The starting design is an antibody Fv directed at nicotinate-nucleotide adenylyltransferase from a Candidatus Lokiarchaeota archaeon. All structures and binding effects described here are predictions, and none has been measured.

Target: MPNNKFEYDLGTIHGRFQILHNDHIKFLMAGKKLCKHLIVGITNPDPSLTKDHDSNPHRSTPLANPLTYYERYVMIKEALLEEELNFSEFSIVPFPINVPELLKYYVPMDVVFFLSIYDDWGRQKKVYLESLGLKVHVLWEVTLEEKGLSGSDIRESMVKGEPWEHFLPTTVVKLVKKWKIIKRITELNQNESSI

Starting design: VH: QVQLVQSGAEVKKPGASVKVSCKASGYTDDDAVDHWVRQAPGQGLEWMGRIDPDNSLTKYAPRLQDRVTMTRDTSTSTVYMELSSLRSEDTAVYYCASGIFLIYYWGQGTTVTVSS VL: DVVMTQSPLSLPVTLGQPASISCKSSQSLLRSNGYTFRNWFQQRPGQSPRRLIYQVSKRDPGVPDRFSGSGSGTDFTLKISRVEAEDVGVYYCLQQTHLLALFGQGTRLEIK

Predicted structure:
């Protein structure tokens, strides 16, 4: 356990984590170094939003969001434990980023929100969070060329049978295999393409 | 960096349907909400609806809800707006617009002309 | 239904003089916690709209400081302290919630 003074008592990082990869871990650990306790927010958490009635046949497929909230929760938890954090140092919550009125039910609003910025989209995310009255701490602002891995690229490699394991934490690789996630993603990809 | 590129102009007859596309690029994550906004000649902006990321949850303006459908193809980063039972008053420029929540990025607009 | 009303709808202004555009909603869209998602957009002739002001009073990057926003409750205002020739266009207010977005009718700013 760290005994050092932290800049913040609580910090928050959010993401989709579809699927949790090594650059996500780098970002999470950078935020954790600045706060006693890290809150990890999982965006697009609610699977009920995909259960719209039949009159909406054009809803997006689950291919972009193949993991449930619970699966992402377990992957993040196991990966942070692998990084030698203990349970008192982090928590994992839903983060409905597109419905700002709901955020207060999942995360304290008077804490710091960490971001990494690669382009104008990241700057607009900062604008949005600040428009809610939230305190933002930018961990780094670098070019898009310095942004590493993409979850969608990793999922594409999985479907194509290309190497993917080296992009992910060891515990996440084990869970992908245990839960047969590649089979699930491949089946979702086939159904989306055929429709 | 963020760009929204829309499909080309359309000419339609009353009673037909039109489907306008909007291809997005330059987002670093998939958290964008997409909106459609139209502007009849000499008129103001009219919000038509929104589609949320990854779950296809939609909200439509009540005046249009029976005729508008919005869909997303996440594999191509493209959203679609389809307006059915076209009338002459549907003649307008149709814009896609986006942001995490607050509208900020805009497409170039697509002119749809409905004439008999 | 909630209606967004702008005034004036036409605003001829002498160069270098101030301009003020008002926007009023017929009802507040706020449900709780006081979030105000009220924005101002500029549409120059032949162009897509461009956001100037977000959250009532905050300027987007690259927006001149002669533009300012203010407001409370159902009323909010865009001011231009000294109108320049490049400011010609139509100005729209917008009020957003997660359910819907409502634009004002637009205010056409012209140089006298």
């Amino acid at each position: 356990m760290p005994n050092n003074k932290f800049e913040y008592d609580l910090g928050t990082i959010h993401g989709r984590f579809q699927i949790l990869h090594n650059d996500h871990i780098k970002f999470l650990m950078a935020g954790k170094k600045l706060c006693k306790h890290l809150i990890v927010g999982i965006t697009n958490p609610d699977p009920s939003l995909t259960k719209d009635h039949d009159s909406n046949p054009h809803r997006s497929t689950p291919l972009a969001n193949p993991l449930t909230y619970y699966e992402r929760y377990v992957m993040i938890k196991e990966a942070l434990l692998e990084e030698e954090l203990n349970f008192s140092e982090f928590s994992i919550v839903p983060f409905p980023i597109n419905v700002p009125e709901l955020l207060k039910y999942y995360v304290p609003m008077d804490v710091v929100f960490f971001l990494s910025i690669y382009d104008d989209w990241g700057r607009q995310k900062k604008v949005y969070l600040e428009s809610l009255g939230l305190k933002v701490h930018v961990l780094w602002e670098v070019t898009l060329e310095e942004k590493g891995l993409s979850g969608s690229d990793i999922r594409e490699s999985m479907v194509k049978g290309e190497p993917w394991e080296h992009f992910l934490p060891t515990t996440v690789v084990k869970l992908v295999k245990k839960w047969k996630i590649i089979k699930r993603i491949t089946e979702l990809n086939q159904n989306e393409s055929s429709i | 960096q963020v760009q929204l590129v829309q499909s080309g102009a359309e000419v339609k007859k009353p009673g037909a349907s039109v489907k306008v596309s909007c291809k997005a690029s330059g987002y670093t994550d998939d958290d964008a909400v997409d909106h459609w906004v139209r502007q009849a000649p000499g008129q103001g902006l009219e919000w038509m609806g929104r589609i949320d990321p990854d779950n296809s949850l939609t909200k439509y303006a009540p005046r249009l809800q029976d005729r508008v459908t919005m869909t997303r193809d996440t594999s191509t980063s493209t959203v679609y707006m389809e307006l059915s039972s076209l009338r002459s008053e549907d003649t307008a420029v149709y814009y896609c617009a986006s942001g995490i929540f607050l509208i900020y990025y805009w497409g170039q607009g697509t002119t749809v002309t409905v004439s008999s | 239904d909630v209606v967004m009303t702008q005034s004036p709808l036409s605003l001829p202004v002498t160069l270098g003089q101030p301009a003020s555009i008002s926007c009023k909603s017929s009802q507040s869209l706020l449900r709780s916690n006081g979030y105000t998602f009220r924005n101002w957009f500029q549409q120059r002739p032949g162009q897509s709209p461009r956001r100037l002001i977000y959250q009532v009073s905050k300027r987007d990057p690259g927006v001149p400081d002669r533009f300012s926003g203010s407001g409370s409750g159902t009323d909010f205002t865009l001011k231009i302290s000294r109108v320049e020739a490049e400011d010609v266009g139509v100005y729209y207010c917008l009020q957003q919630t997660h359910l819907l977005a409502l634009f004002g009718q637009g205010t056409r700013l012209e140089i006298k």

Numbering runs sequentially along each chain and follows no antibody scheme. Binder residues are labelled heavy or light, and all others belong to the target.

The Fv sits against a helical stretch from Asp120 to Leu132 and the loop around Asn98. In CDR-H1, heavy Tyr27 packs on Trp121, heavy Asp29 and heavy Asp31 form salt bridges with Lys125, and heavy Asp30 pairs with Arg16. In CDR-H3, heavy Ile100 lies among Ile97, Trp121, Lys125 and Tyr128, while heavy Phe101 rests on Pro100 and Tyr128. The light chain covers Val99 to Glu101 and the far end of the helix.

## Step 1: heavy L57W and light Y35L

With heavy L57W in CDR-H2 and light Y35L in CDR-L1, computed binding stays about level. Heavy position 57 finds no steady partner as either leucine or tryptophan. Light Tyr35 packs on Pro100 and Leu132, whereas the shorter leucine reaches only Leu132, and heavy Asp30 loses its salt bridge to Arg16. The pair tolerates these losses but offers no advantage, so the starting design remains the running best.

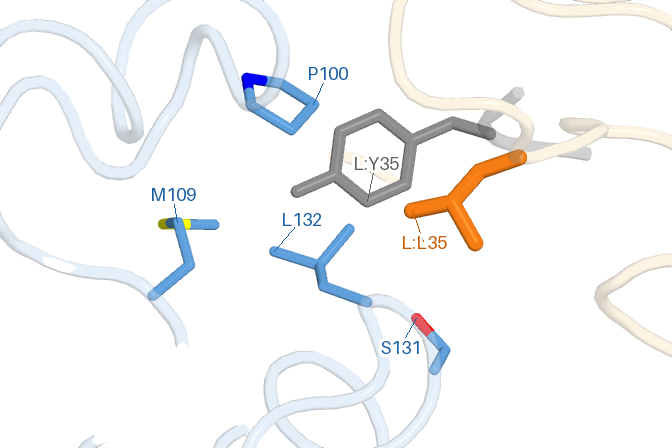
Light Y35L is shown near target Pro100 and Leu132, with the old side chain gray, the new one orange and target residues blue. Throughout, dashed lines are the polar contacts of just the one model drawn; only those that persist from model to model count as bonds in the text.

## Step 2: heavy I100M

Heavy I100M leaves computed binding essentially unchanged. Methionine packs on Ile97, Trp121, Lys125 and Tyr128 just as isoleucine does, although the backbone hydrogen bond to Asn98 disappears and nearby contacts with Asn98 rearrange. A flexible aliphatic side chain seems an adequate substitute in this largely nonpolar spot. The mutation is not kept.

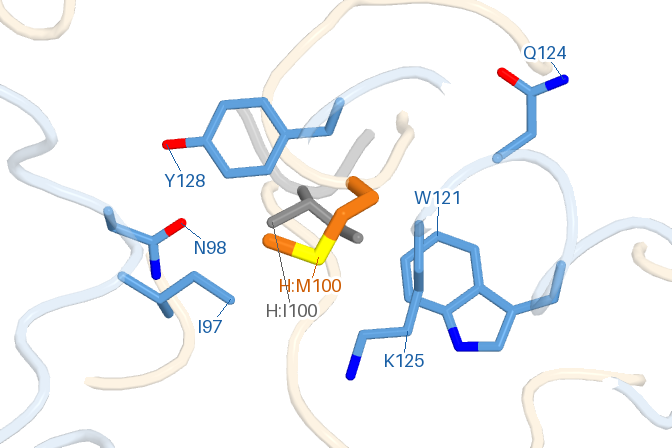
Heavy I100M is shown among target Ile97, Trp121, Lys125 and Tyr128.

## Step 3: heavy L57F

Computed binding holds steady with heavy L57F. The leucine has no stable contact, while phenylalanine reaches Thr50, and heavy Tyr105 gains a hydrogen bond to the Trp121 backbone. Extra packing at this edge of the site apparently counts for little, and the running best is unchanged.

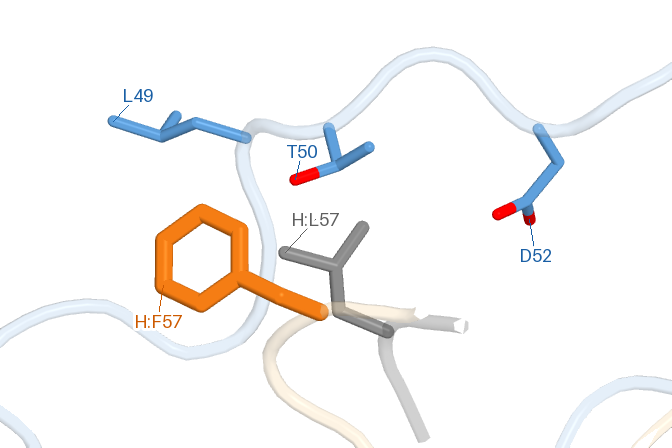
Heavy L57F is shown beside target Leu49, Thr50 and Asp52.

## Step 4: heavy F101L

Heavy F101L, in CDR-H3, makes no real difference to computed binding. Leucine keeps the phenylalanine's packing on Pro100 and Tyr128, which suggests that an aromatic ring is unnecessary here. Hydrogen bonds appear from heavy Asp54 to Asn65 and from heavy Tyr105 to the Trp121 backbone, without a net benefit. The mutation is set aside.

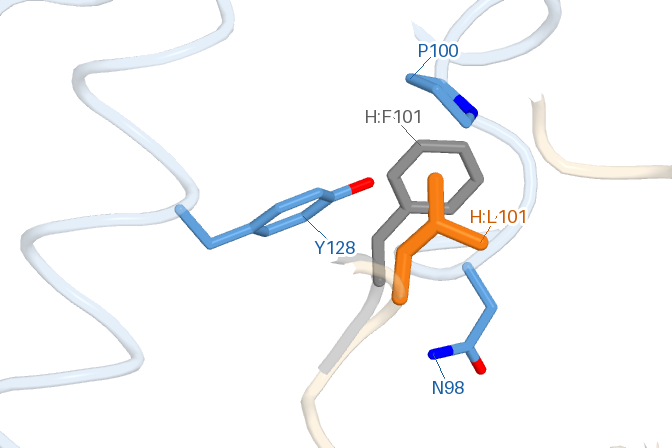
Heavy F101L is shown next to target Pro100 and Tyr128.

## Step 5: heavy Y27F and F101W

When heavy Y27F is combined with heavy F101W, computed binding goes down. Both positions keep their partners, with heavy Phe27 on Trp121 and heavy Trp101 on Pro100 and Tyr128, so the contacts do not explain the drop. The larger ring may crowd CDR-H3, or the missing tyrosine hydroxyl may matter. Neither mutation is carried forward.

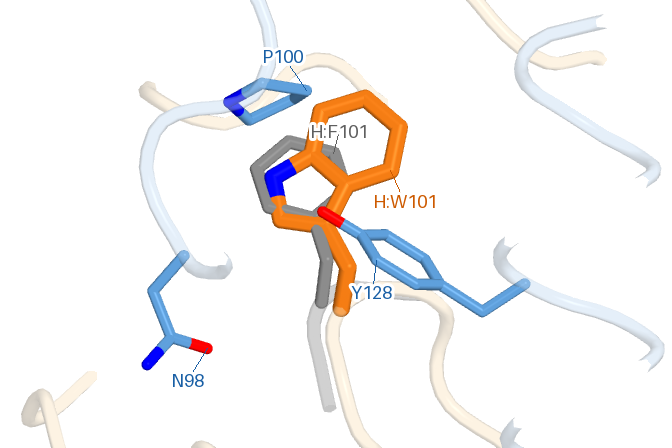
Heavy F101W is shown with target Asn98, Pro100 and Tyr128.

## Step 6: heavy F101L and Y104E

Heavy F101L together with heavy Y104E sends computed binding sharply down. Both new side chains retain the old packing, heavy Glu104 lying against Gln124, but hydrogen bonds are lost from heavy Asp29 to Trp121 and from heavy Tyr105 to Asp120. Since F101L alone is neutral, the glutamate is the likely cause. Its charge may be costly to shield from water, or unwelcome near Asp120. The starting design stays the running best.

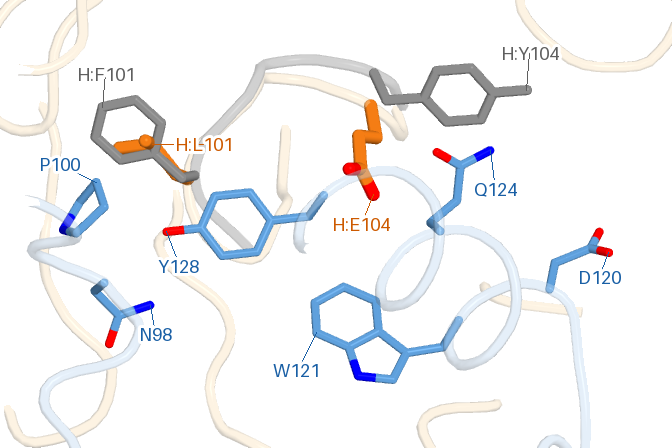
Heavy F101L and Y104E are shown with target Pro100, Asp120, Gln124 and Tyr128.

## Step 7: heavy F101G

With heavy F101G, computed binding goes up. Glycine gives up the packing on Pro100 and only grazes Tyr128. Elsewhere, heavy Tyr27 gains a backbone hydrogen bond to Trp121, heavy Asp31 packs on Lys125 and heavy Leu57 reaches Thr50, while heavy Asp29 loses its hydrogen bond to Trp121.

Removing the side chain may give the loops room or flexibility to settle more favorably, which would fit the lack of benefit from leucine or tryptophan. This design becomes the running best.

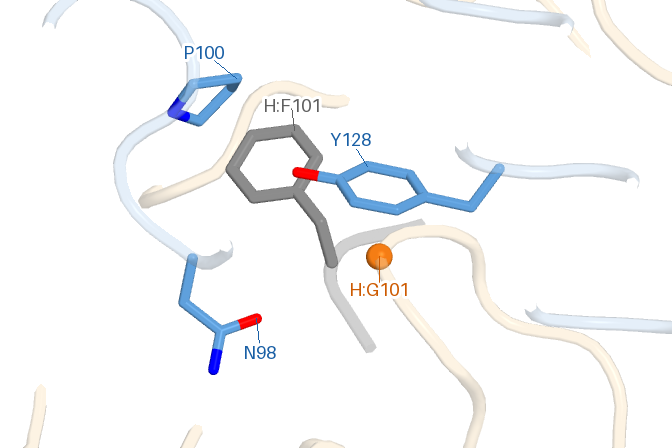
Heavy F101G is shown near target Asn98, Pro100 and Tyr128.

## Step 8: heavy K59D and L102V

Computed binding goes down steeply with heavy K59D in CDR-H2 and heavy L102V in CDR-H3. Heavy Lys59 packs on the target's Asp52 and Asp54 and forms a salt bridge with the latter. Aspartate makes no steady contact, and this acidic patch would be expected to repel it. Valine also loses the leucine's faint contact with Val127, Tyr128 and Ser131, and the Fv shifts position. Either mutation could be responsible, and both are dropped.

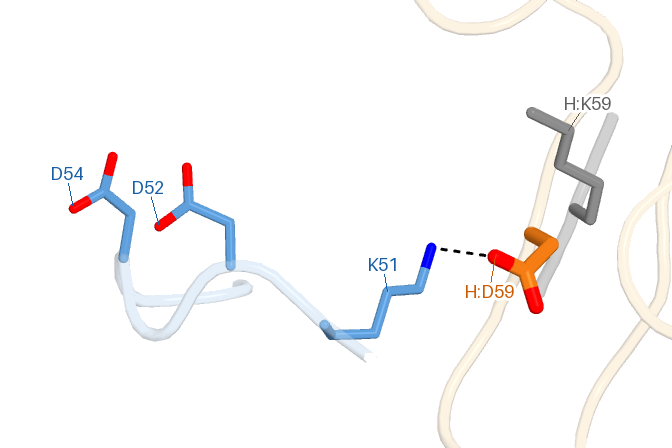
Heavy K59D is shown facing target Lys51, Asp52 and Asp54.

## Step 9: heavy D54N and L57D

The CDR-H2 pair heavy D54N and heavy L57D leaves computed binding about where it is. Asparagine trades the salt bridge with Arg16 for a hydrogen bond and adds packing on Asn44, while heavy Asp57 loses the leucine's hold on Thr50 and Lys51. The Fv shifts, and heavy Lys59 loses its salt bridge. Gains and losses may cancel, or these contacts may simply contribute little. The running best stands.

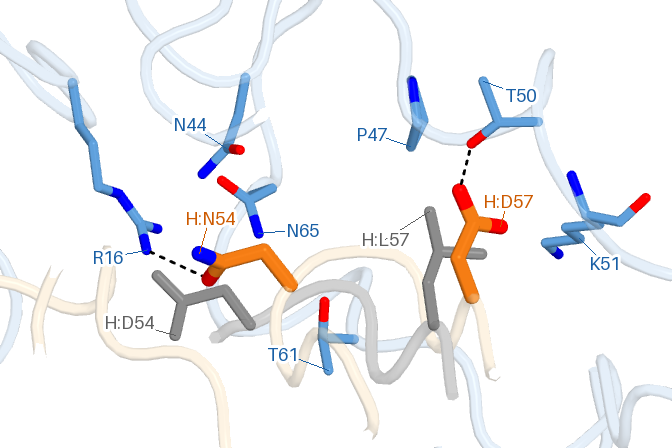
Heavy D54N and L57D are shown with target Arg16, Asn44, Thr50 and Lys51.

## Step 10: heavy I100F and light Y35F

Under heavy I100F and light Y35F, computed binding goes down. Heavy Phe100 has the same partners as the isoleucine in the running best: Trp121, Gln124, Lys125 and Tyr128. Light Phe35 likewise preserves the tyrosine's contacts with Pro100, Glu101 and Leu132. The losses lie nearby, including the backbone hydrogen bond from heavy Tyr27 to Trp121 and the packing of heavy Asp31 on Lys125. The pair is not kept.

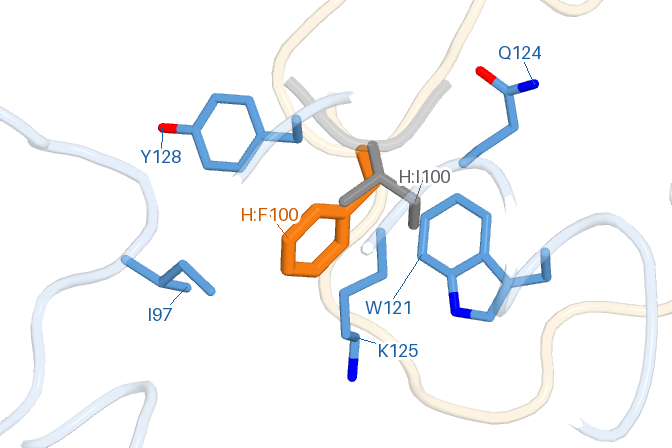
Heavy I100F is shown among target Trp121, Gln124, Lys125 and Tyr128.

## Step 11: heavy I100F

Heavy I100F on its own also brings computed binding down, so it could account for the previous result. The ring touches Ile97 in place of Gln124. Heavy Tyr27 again loses its backbone hydrogen bond, and heavy Val2 comes off Trp121. Given that methionine is tolerated in the starting design, the likely problem is a broad, rigid ring that disturbs the fit around Trp121. Isoleucine stays.

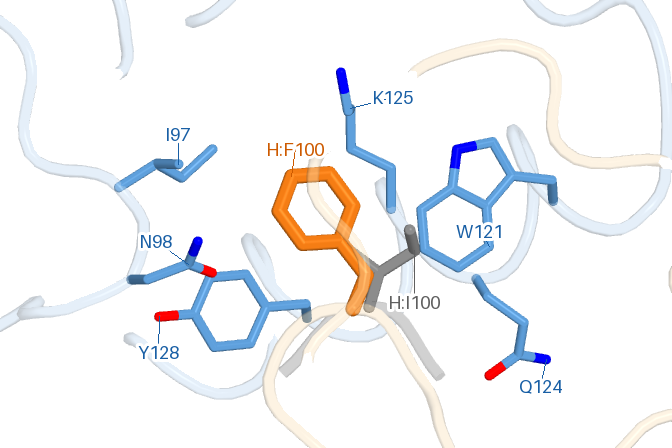
Heavy I100F is shown with target Ile97, Trp121, Lys125 and Tyr128.

## Step 12: heavy D54R

Computed binding is much the same after heavy D54R. The salt bridge to Arg16 is lost, and the arginine packs on Asn44 and Asn98 instead as the Fv shifts. That even a charge reversal is tolerated suggests this salt bridge is dispensable. The mutation is not adopted.

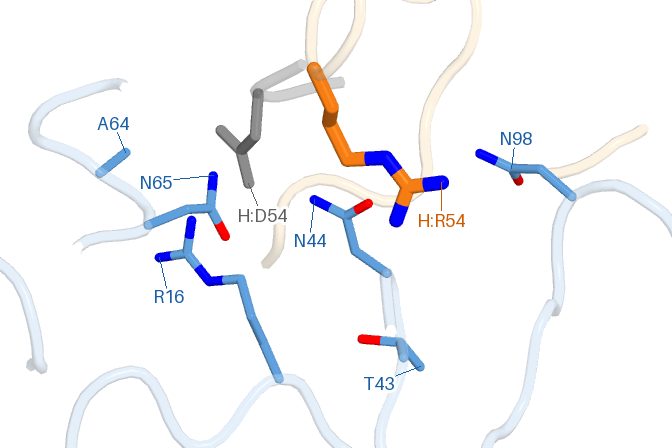
Heavy D54R is shown near target Arg16, Asn44 and Asn98.

## Step 13: heavy Y105L and light Y54Q

Heavy Y105L in CDR-H3 and light Y54Q in the framework have little net effect on computed binding. Heavy Tyr105 hydrogen-bonds to Asp120 and the Trp121 backbone and packs on both and on Gln124, whereas leucine just brushes Trp121. Light Gln54 keeps only a trace of the tyrosine's contact with Val127. Heavy Tyr104 gains packing on Trp121 and may partly compensate, but the contacts do not fully explain why so much loss costs so little. Both tyrosines are retained.

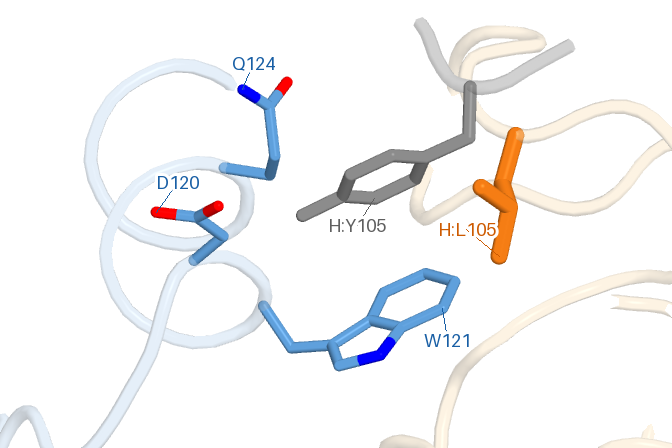
Heavy Y105L is shown beside target Asp120, Trp121 and Gln124.

## Step 14: heavy T28I and P53Y

With heavy T28I in CDR-H1 and heavy P53Y in CDR-H2, computed binding goes up. Isoleucine packs on Trp121 as threonine does, and its more hydrophobic surface may suit the indole ring better. Heavy Tyr53, like the proline, only skims Arg16, though replacing proline could relax the loop. No new contact accounts for the gain, and heavy Lys59 even loses its salt bridge, so neither mutation can be singled out. Both join heavy F101G in the running best.

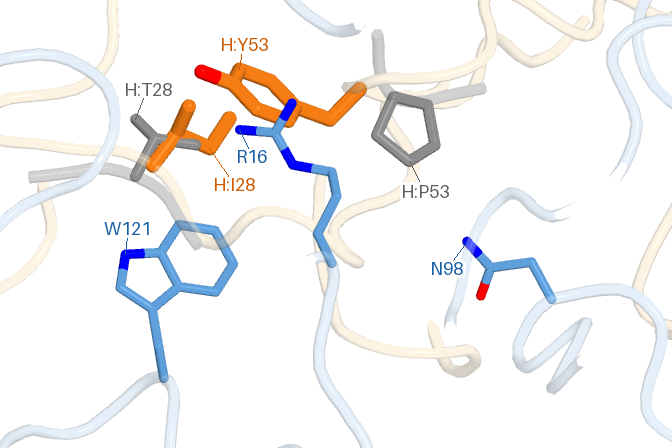
Heavy T28I and P53Y are shown with target Arg16, Asn98 and Trp121.

## Step 15: heavy V33Y and light Y35W

Computed binding goes a long way down with heavy V33Y in CDR-H1 and light Y35W. Heavy Tyr33 packs on Asn98, which valine hardly reaches, and light Trp35 keeps the contacts with Pro100, Glu101 and Leu132. Heavy Ile100 loses Gln124, but that alone seems too little to explain the fall. One or both larger rings may be hard to accommodate, and the pair is discarded.

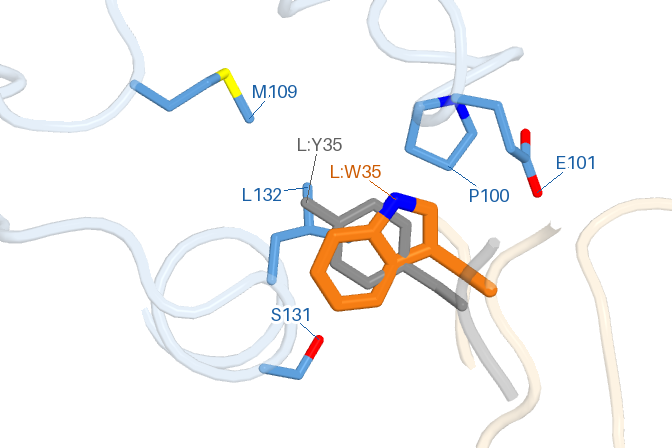
Light Y35W is shown against target Pro100, Glu101 and Leu132.

## Step 16: heavy V33P

Heavy V33P takes computed binding down. Proline, like valine, makes only glancing contact with Asn98, but the Fv shifts and CDR-H1 changes partners. Heavy Asp29 leaves Trp121 and Lys125, heavy Tyr27 loses its backbone hydrogen bond, and heavy Asp30 and heavy Asp31 form new salt bridges with Lys125 and Arg16, respectively. With tyrosine also part of an unfavorable pair, valine may serve mainly to support the loop's shape. It stays in the running best.

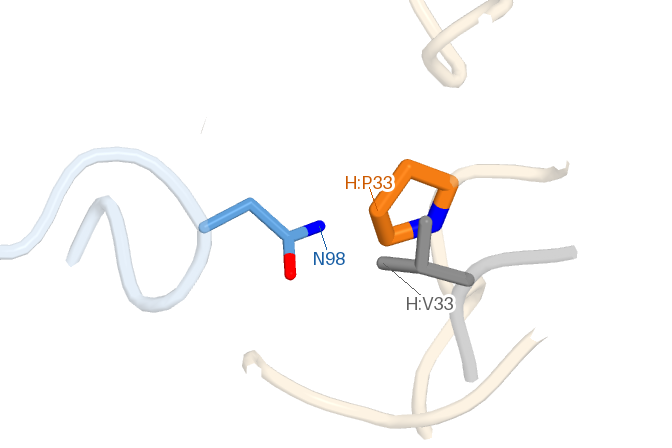
Heavy V33P is shown near target Asn98.

## Step 17: heavy D54A and Y104M

For heavy D54A with heavy Y104M, computed binding goes up. Alanine gives up the Arg16 salt bridge and forms a backbone hydrogen bond to Asn65. Further hydrogen bonds appear from heavy Asn55 to Asn44 and from heavy Asp31 to His14. Methionine maintains the packing on Gln124 without the charge that glutamate brings. The small alanine may let CDR-H2 approach more closely, but the two effects cannot be separated. Both mutations are carried forward.

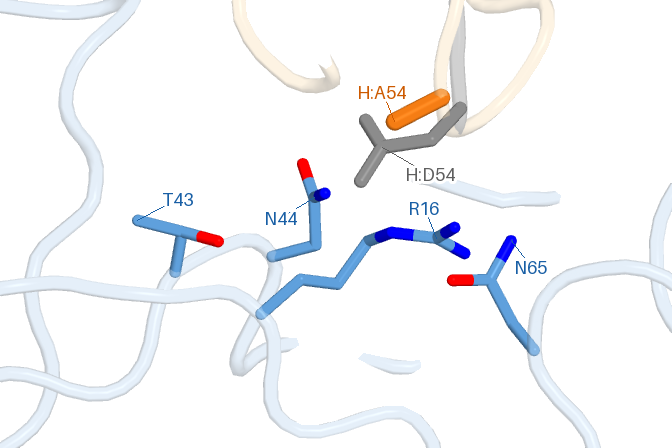
Heavy D54A is shown with target Arg16, Asn44 and Asn65.

## The resulting design

The best design overall carries heavy T28I, P53Y, D54A, F101G and Y104M, with the light chain unchanged. Its computed binding is far above that of the starting design, and its interface is predicted with confidence.

Final design: VH: QVQLVQSGAEVKKPGASVKVSCKASGYIDDDAVDHWVRQAPGQGLEWMGRIDYANSLTKYAPRLQDRVTMTRDTSTSTVYMELSSLRSEDTAVYYCASGIGLIMYWGQGTTVTVSS VL: DVVMTQSPLSLPVTLGQPASISCKSSQSLLRSNGYTFRNWFQQRPGQSPRRLIYQVSKRDPGVPDRFSGSGSGTDFTLKISRVEAEDVGVYYCLQQTHLLALFGQGTRLEIK

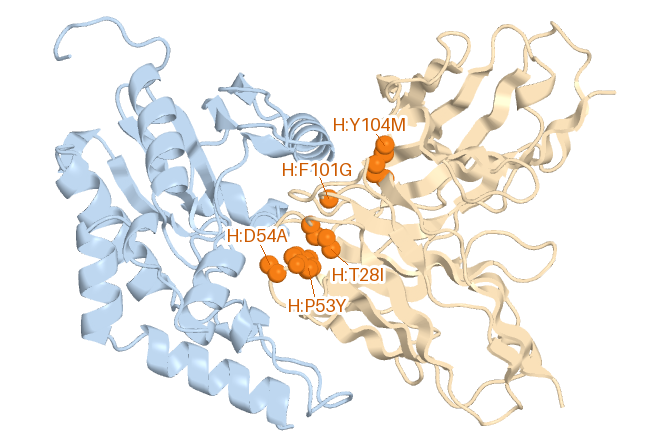
The final complex is shown with the target pale blue, the binder pale orange and the side chains that differ from the start as orange spheres.

## What the target wants

The predictions favor a close fit around Trp121 and Lys125. Heavy Tyr27, heavy Ile28 and heavy Ile100 supply nonpolar packing on Trp121, while heavy Asp29 and heavy Asp31 pair with Lys125 and heavy Asp30 with Arg16. Heavy position 100 is best kept aliphatic, 101 as glycine, 104 uncharged and 33 as valine. At heavy 54, alanine belongs to the best combination and a salt bridge appears unnecessary. Light Tyr35 and light His98 cover Pro100 and Glu101, although light 35, heavy 57 and heavy 105 each accept substitutions in some combinations.

The predictions argue against phenylalanine at heavy 100, proline at heavy 33 and, most likely, glutamate at heavy 104. Evidence from pairs alone also cautions against heavy K59D with L102V, heavy Y27F with F101W, and heavy V33Y with light Y35W. Overall, the models favor side chains that let the loops sit well over those that merely add bulk or contacts.